A tyrosine near the end of the target's last helix lies amid leucines and a methionine, with arginines close by and a proline-bearing tail just beyond. This site belongs to a P27-family phage terminase small subunit from Gammaproteobacteria, and the design facing it is a 91-residue minibinder.

Target sequence: MTESKVVPFKSARPPSELSSEARKLWSEILADYEIDDAGGLAMLRQLCETLDRLRECQKALKADGLTVKGYRGQPRPHPLLKTESECRRQMLACYRALNLDPLE

Starting binder: RKPSARLRKLMAEEVLYLLNKLINDDDDDDDDDDDDDEISSEIIKTVFSIAKSLVKSGGSELANEILEKLAVFANSDKGRKYRREIDEILQ

Predicted structure:
């Protein structure tokens, strides 16, 4: 079987799971930056998926508050606070890997 | 080339979040989760590079907030070693 079945994306469509916000980001980045290699598209996918995860963390934190009750009723940091920090650092790494930081 | 307004806003959100985290880290040395908190010097310098570019673009309230947070970080214990890099951004 030849590689002709693996055709490069002519219109790199966003993954179907992405939120409306993440799909807009995908489209804007492709409109402004010419990303057509598989590695770059994988990084763009990761950036957009991480944005959605960050928004889920923010939503849960807003609903639950920044602390939860521990085993003995004492306040403890919400577990998603660490996840939020990880998402934000991961998004920054994606910005750098895709060369999205503004250079003039 | 310049990022779109949406991308610039996201970048500013990330920069401000990480700057606030760096500033507040001086107040709380709870090491329960510190091995996952890898705000390395490389990430910090990436924050400075993005902040410099966002500030250079000029004119936004986010840019002014970034400048304020950079000044606070530069005066913190952790930020002193980056003072020269921050001063270039602050002018």
């Amino acid at each position: 079987m030849t590689e002709s079945k693996v055709v490069p994306f002519k219109s790199a469509r966003p993954p179907s799971e992405l939120s409306s916000e993440a799909r807009k980001l995908w489209s804007e980045i492709l409109a402004d930056y010419e990303i057509d290699d598989a590695g770059g598209l994988a990084m763009l996918r990761q950036l957009c998926e991480t944005l959605d995860r960050l928004r889920e963390c923010q939503k849960a934190l807003k609903a639950d508050g920044l602390t939860v009750k521990g085993y003995r009723g004492q306040p403890r940091p919400h577990p998603l606070l660490k996840t939020e920090s990880e998402c934000r650092r991961q998004m920054l790494a994606c910005y750098r890997a895709l060369n999205l930081d503004p250079l003039e | 080339r310049k990022p779109s307004a949406r991308l610039r806003k996201l970048m500013a959100e990330e920069v401000l979040y990480l700057l606030n985290k760096l500033i507040n880290d001086d107040d709380d040395d709870d090491d329960d989760d510190d091995d996952d908190d890898e705000i390395s010097s490389e990430i910090i310098k990436t924050v400075f590079s993005i902040a410099k570019s966002l500030v250079k673009s000029g004119g936004s309230e986010l840019a002014n907030e970034i400048l304020e947070k950079l000044a606070v970080f530069a005066n913190s214990d952790k930020g002193r070693k980056y003072r020269r890099e921050i001063d270039e951004i602050l002018q």

All structures and outcomes here are computed, and none is measured in an experiment.

At the start, the binder's first helix lays Leu7 and Met11 against that tyrosine, target Tyr95, while its second helix reaches target Leu92 and Pro102. Each trial changes the template, meaning the best binder so far.

## Trial 1: position 13

Q: Which binds more strongly, p.Glu13His or the template?

A: The template is predicted to, and it stays. Binder Glu13, in the first helix, forms a salt bridge with target Arg55. Histidine is mostly neutral and probably forfeits that attraction, but the variant cannot be placed reliably on the target.

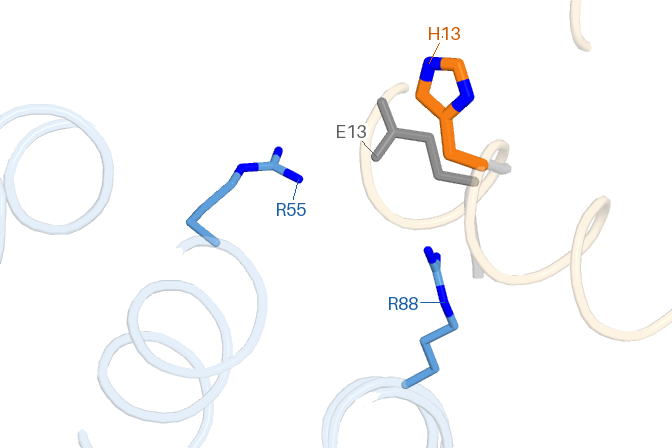
The p.Glu13His change near target Arg55 and Arg88, with the old side chain gray, the new one orange and target residues blue. Each close-up shows one of several predicted models, with close polar atoms joined by dashes; the text goes by what most predictions agree on, which may be fewer bonds.

## Trial 2: positions 7 and 47

Q: Does p.Leu7Tyr with p.Val47Tyr bind less well than the template?

A: Yes, predicted binding is far weaker. Binder Leu7 nestles against target Ile29, Tyr95 and Leu100, while second-helix Val47 grazes target Leu92. Tyrosines may be too bulky here, but the variant's placement is uncertain and neither change can be blamed alone.

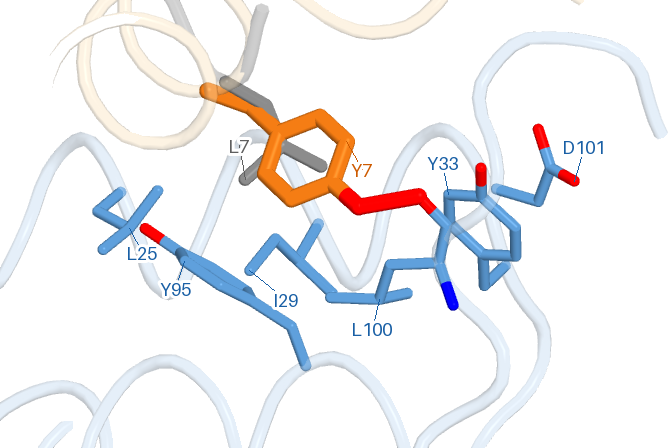
The p.Leu7Tyr change among target Ile29, Tyr95 and Leu100.

## Trial 3: position 6

Q: Would p.Arg6Gly be preferred for engaging the target?

A: No, the template is expected to bind better. Binder Arg6 lies against target Lys24 and forms a salt bridge with target Glu28. No dependable complex emerges with glycine, which lacks a side chain for those contacts and may also loosen the first helix.

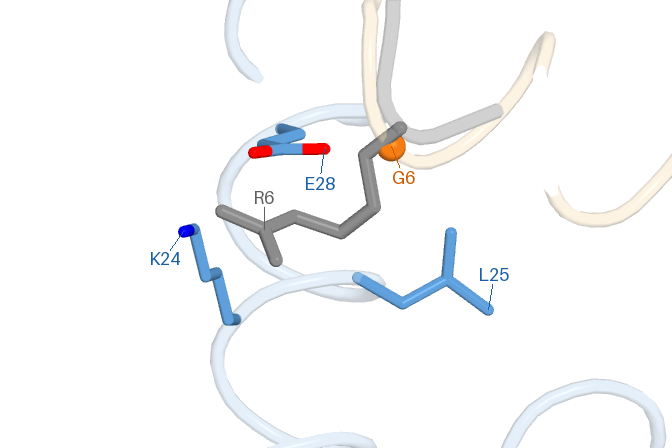
The p.Arg6Gly change beside target Lys24, Leu25 and Glu28.

## Trial 4: position 14

Q: Does p.Glu14Asp gain or lose affinity?

A: It gains a great deal of predicted affinity and becomes the template. Like glutamate, this first-helix aspartate forms a salt bridge with target Arg88 and touches Met91. It also meets target Leu92 and hydrogen-bonds to Tyr95.

Being one carbon shorter apparently lets the acid serve both polar partners and the helix settle more snugly. Binder Tyr17 also gains a hydrogen bond to the backbone of target Ser85, and binder Lys21 escapes the like charge of target Arg89.

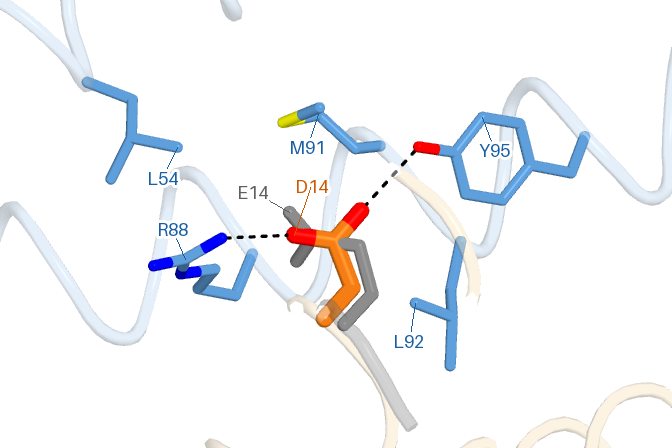
The p.Glu14Asp change among target Arg88, Met91, Leu92 and Tyr95.

## Trial 5: positions 3 and 57

Q: How does p.Pro3Ala with p.Ser57Asp rank against the template?

A: The variant is predicted to bind more strongly, and both changes carry forward. In the binder's opening loop, Ala3 keeps contact with target Pro102 and adds a hydrogen bond between their backbones, plausibly using the amide hydrogen that proline lacks. In the second helix, Asp57 rests on target Leu103, whereas serine has no lasting partner. Binder Arg1 also gains a backbone hydrogen bond with target Glu104. Either change could supply the benefit.

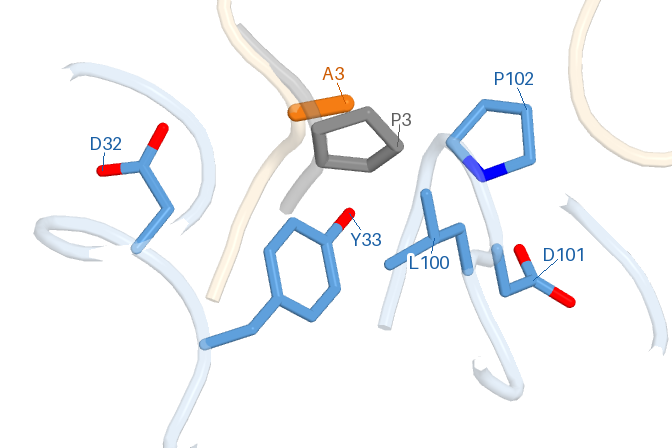
The p.Pro3Ala change near target Tyr33, Asp101 and Pro102.

## Trial 6: positions 10 and 53

Q: Does p.Leu10Val with p.Ser53Ile bind less well than the template?

A: Yes, less well in the prediction. Binder Leu10 sits against target Leu25 and Leu51, while the shorter valine only skims its surroundings. Second-helix Ile53 touches target Asp101 and Pro102 but loses serine's hydrogen bond to Asp101. Poorer hydrophobic filling is a plausible cause, though the changes are not separated.

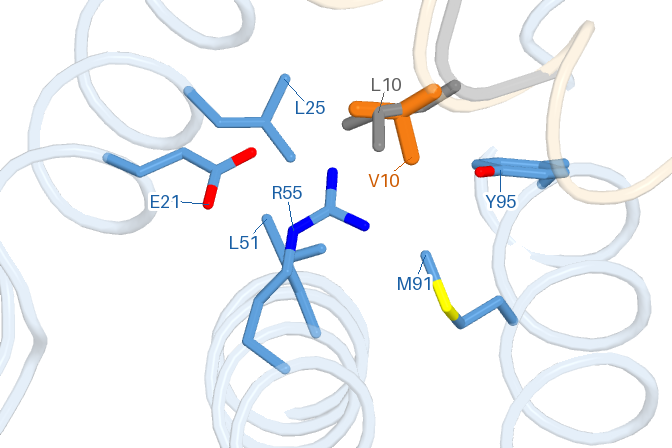
The p.Leu10Val change near target Leu25, Leu51 and Tyr95.

## Trial 7: positions 14 and 56

Q: Would p.Asp14Glu with p.Lys56Ile be preferred over the template?

A: No, the template has better modelled binding. Binder Ile56 makes fuller contact with target Leu103 than lysine does. Binder Glu14 keeps the salt bridge to target Arg88 but loses the hydrogen bond to Tyr95. Given trial 4, the longer acid is the likely cause.

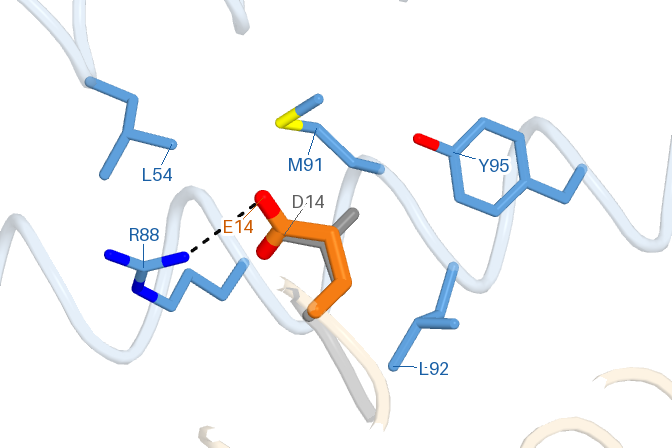
The p.Asp14Glu change beside target Arg88, Leu92 and Tyr95.

## Trial 8: positions 39 and 54

Q: Does p.Ile39Phe with p.Leu54Lys gain or lose affinity?

A: Predicted affinity falls sharply. In the binder, loop residue Ile39 brushes target Arg89 and second-helix Leu54 leans on target Pro102. Neither replacement holds a target contact, and binder Arg1 and Ala3 lose their backbone bonds to the target's tail. A charge in place of leucine may unsettle this region, although phenylalanine could contribute.

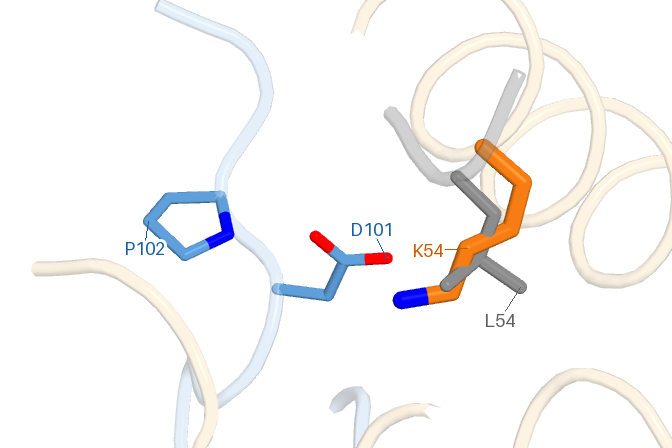
The p.Leu54Lys change near target Asp101 and Pro102.

## Trial 9: positions 13 and 17

Q: Which binds more strongly, p.Glu13Asp with p.Tyr17Ala or the template?

A: The template, by a wide predicted margin. Binder Glu13 now only grazes target Arg55 and Arg88, whereas binder Tyr17 covers target Glu84, Ser85 and Arg88. Removing its ring and hydrogen bond seems the greater loss, but the changes come together and yield no trustworthy complex.

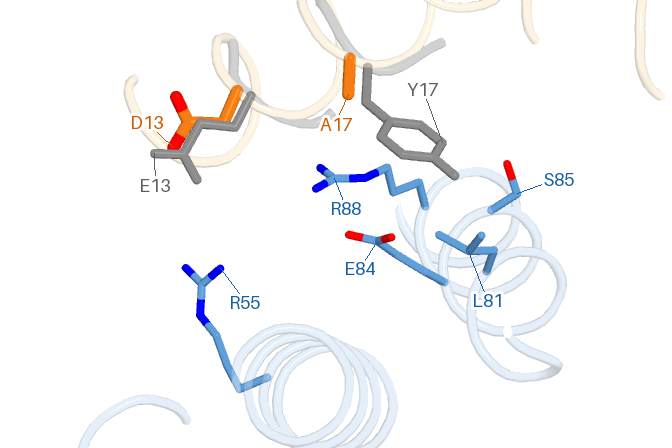
The p.Tyr17Ala and p.Glu13Asp changes near target Arg55, Glu84, Ser85 and Arg88.

## Trial 10: positions 14 and 46

Q: Does p.Asp14Met with p.Thr46Glu bind less well than the template?

A: Yes, computed binding is far weaker. Binder Met14 touches target Arg88 and Tyr95 without aspartate's salt bridge or hydrogen bond, and binder Leu18 loses its packing on the target. Second-helix Glu46 keeps threonine's contact with target Leu92 and adds Arg96. The pair suggests, without proving, that packing cannot replace the polar bonds at position 14.

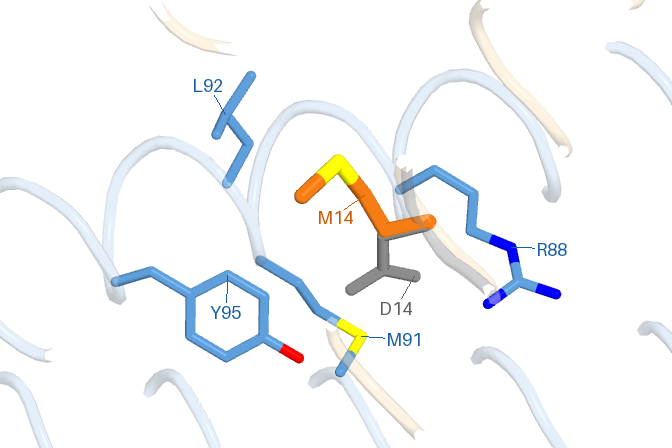
The p.Asp14Met change among target Arg88, Met91, Leu92 and Tyr95.

## Trial 11: position 83

Q: Would p.Arg83Ala be preferred over the template?

A: No, neither is predicted to bind better, so the template stays. This position in the binder's fourth helix makes no persistent target contact with either side chain.

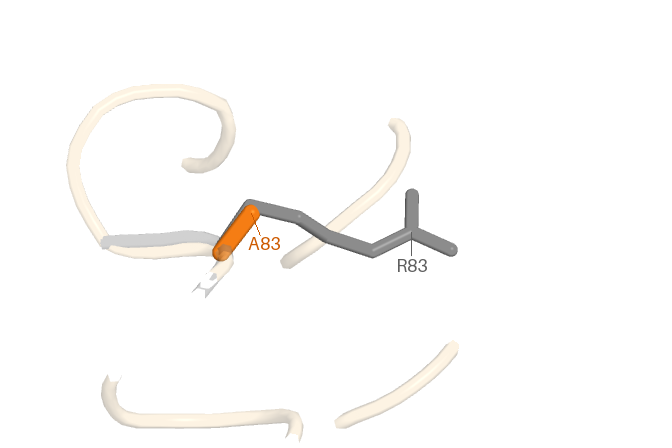
The p.Arg83Ala change, with no target residue near enough to show.

## Trial 12: position 8

Q: Does p.Arg8Lys gain or lose affinity?

A: Neither: predicted affinity is about the same, and arginine stays. Binder Arg8, in the first helix, rests on target Pro102, which lysine scarcely reaches. Binder Ala3 gains a backbone hydrogen bond to target Tyr33, so small effects may cancel.

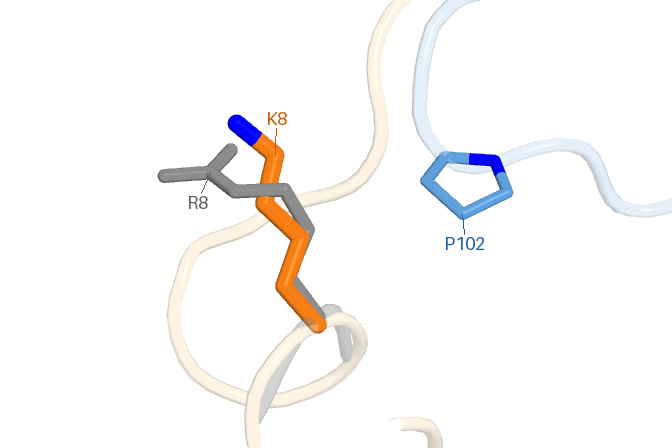
The p.Arg8Lys change beside target Pro102.

## Trial 13: position 53

Q: How does p.Ser53Gly rank against the template?

A: They look equivalent in predicted binding, and serine stays. Glycine gives up the hydrogen bond to target Asp101 and most contact with Pro102, while binder Glu13 gains a salt bridge to target Arg88. Serine's bond seems dispensable, so its loss alone probably does not explain trial 6.

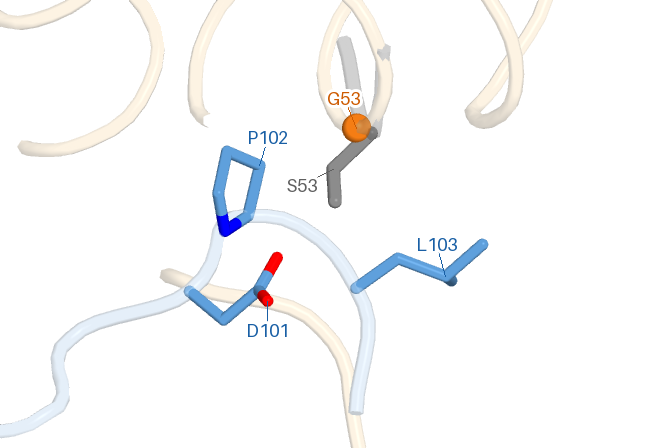
The p.Ser53Gly change near target Asp101, Pro102 and Leu103.

## Trial 14: position 58

Q: Does p.Gly58Ser bind less well than the template?

A: No, it is expected to bind about as well, and the template stays. Neither residue in this binder loop holds on to the target, and contact shifts elsewhere have no evident net effect.

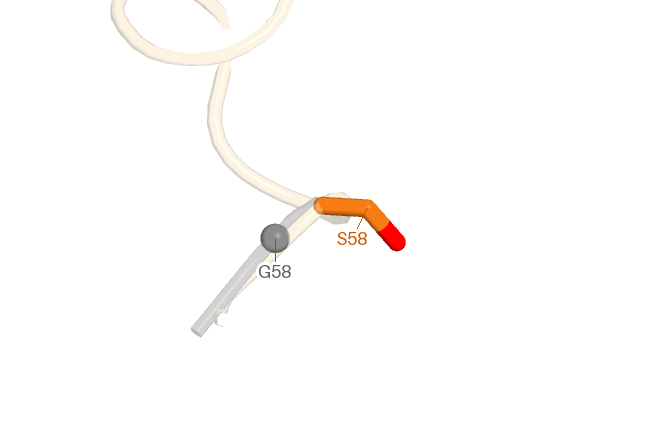
The p.Gly58Ser change, with no target residue close enough to draw.

## Trial 15: positions 3 and 6

Q: Would p.Ala3Thr with p.Arg6Tyr be preferred for engaging the target?

A: No, the template is predicted to bind better. Binder Thr3 hydrogen-bonds to target Tyr33 but loses the backbone bond to Pro102, and binder Arg1 loses its own to target Glu104. Binder Tyr6 trades the salt bridge with target Glu28 for a hydrogen bond to Glu21. The new bonds apparently fail to repay the losses, though each change's share is unknown.

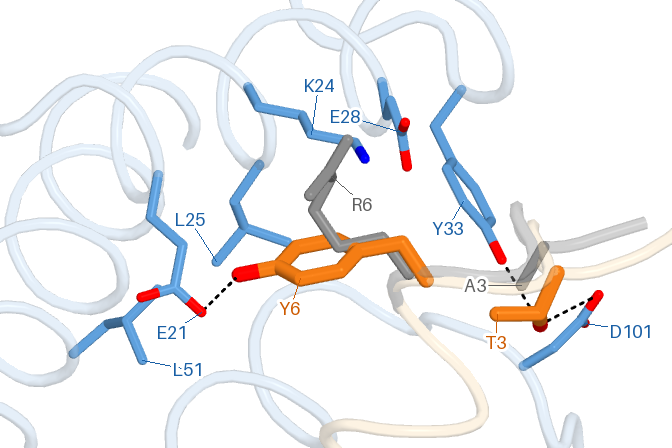
The p.Arg6Tyr and p.Ala3Thr changes near target Glu21, Glu28 and Tyr33.

## Trial 16: positions 43 and 50

Q: Does p.Ile43Leu with p.Ile50Val gain or lose affinity?

A: It loses predicted affinity. In the binder's second helix, Leu43 keeps contact with target Leu92 but shifts from Ala93 to Arg89. Binder Ile50 spans target Tyr95 and Pro102, while the smaller valine merely brushes Leu92 and Pro102. Shape seems to matter here, though either change could be responsible.

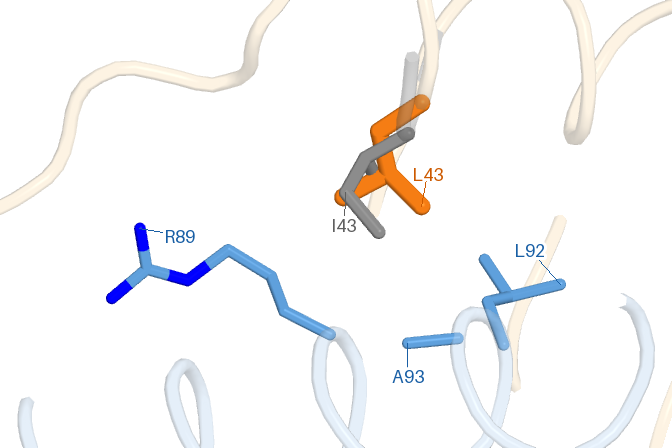
The p.Ile43Leu change beside target Arg89, Leu92 and Ala93.

## The resulting design

The best design comes from trial 5 and carries p.Pro3Ala, p.Glu14Asp and p.Ser57Asp. It is predicted to bind far better than the starting binder, with a confidently modelled interface.

Final binder: RKASARLRKLMAEDVLYLLNKLINDDDDDDDDDDDDDEISSEIIKTVFSIAKSLVKDGGSELANEILEKLAVFANSDKGRKYRREIDEILQ

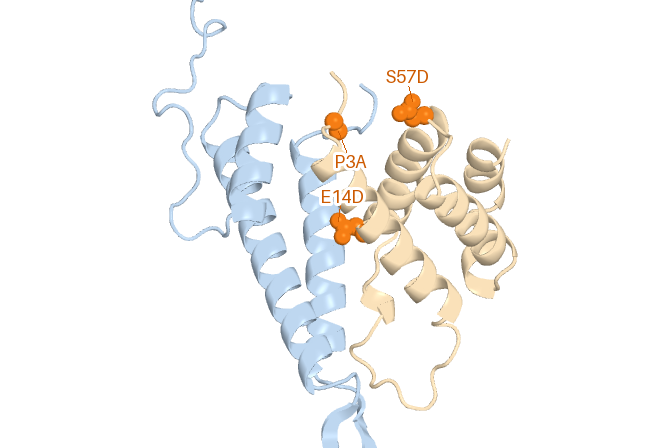
The whole final complex, with the target pale blue, the binder pale orange and side chains that differ from the start as orange spheres.

## What this target wants

The predictions most clearly favor a short acid at binder position 14, where aspartate reaches both target Arg88 and Tyr95. Along the same helix, they favor Arg6 opposite target Glu28 and glutamate over histidine at position 13.

Paired changes give less certain support to the rest. The favored binder has leucines at 7 and 10 on the hydrophobic patch around target Leu25, a tyrosine at 17 over target Ser85, and isoleucines at 43 and 50 against target Leu92 and Tyr95. It holds the target's tail through the backbones of Arg1 and Ala3, alongside Leu54 and Asp57.

The predictions argue against lengthening or neutralizing the acid at 14 and against stripping the side chain from position 6. More tentatively, they discourage bulky rings at 7 and 47, smaller side chains at 10, 17 and 50, and a charge at 54.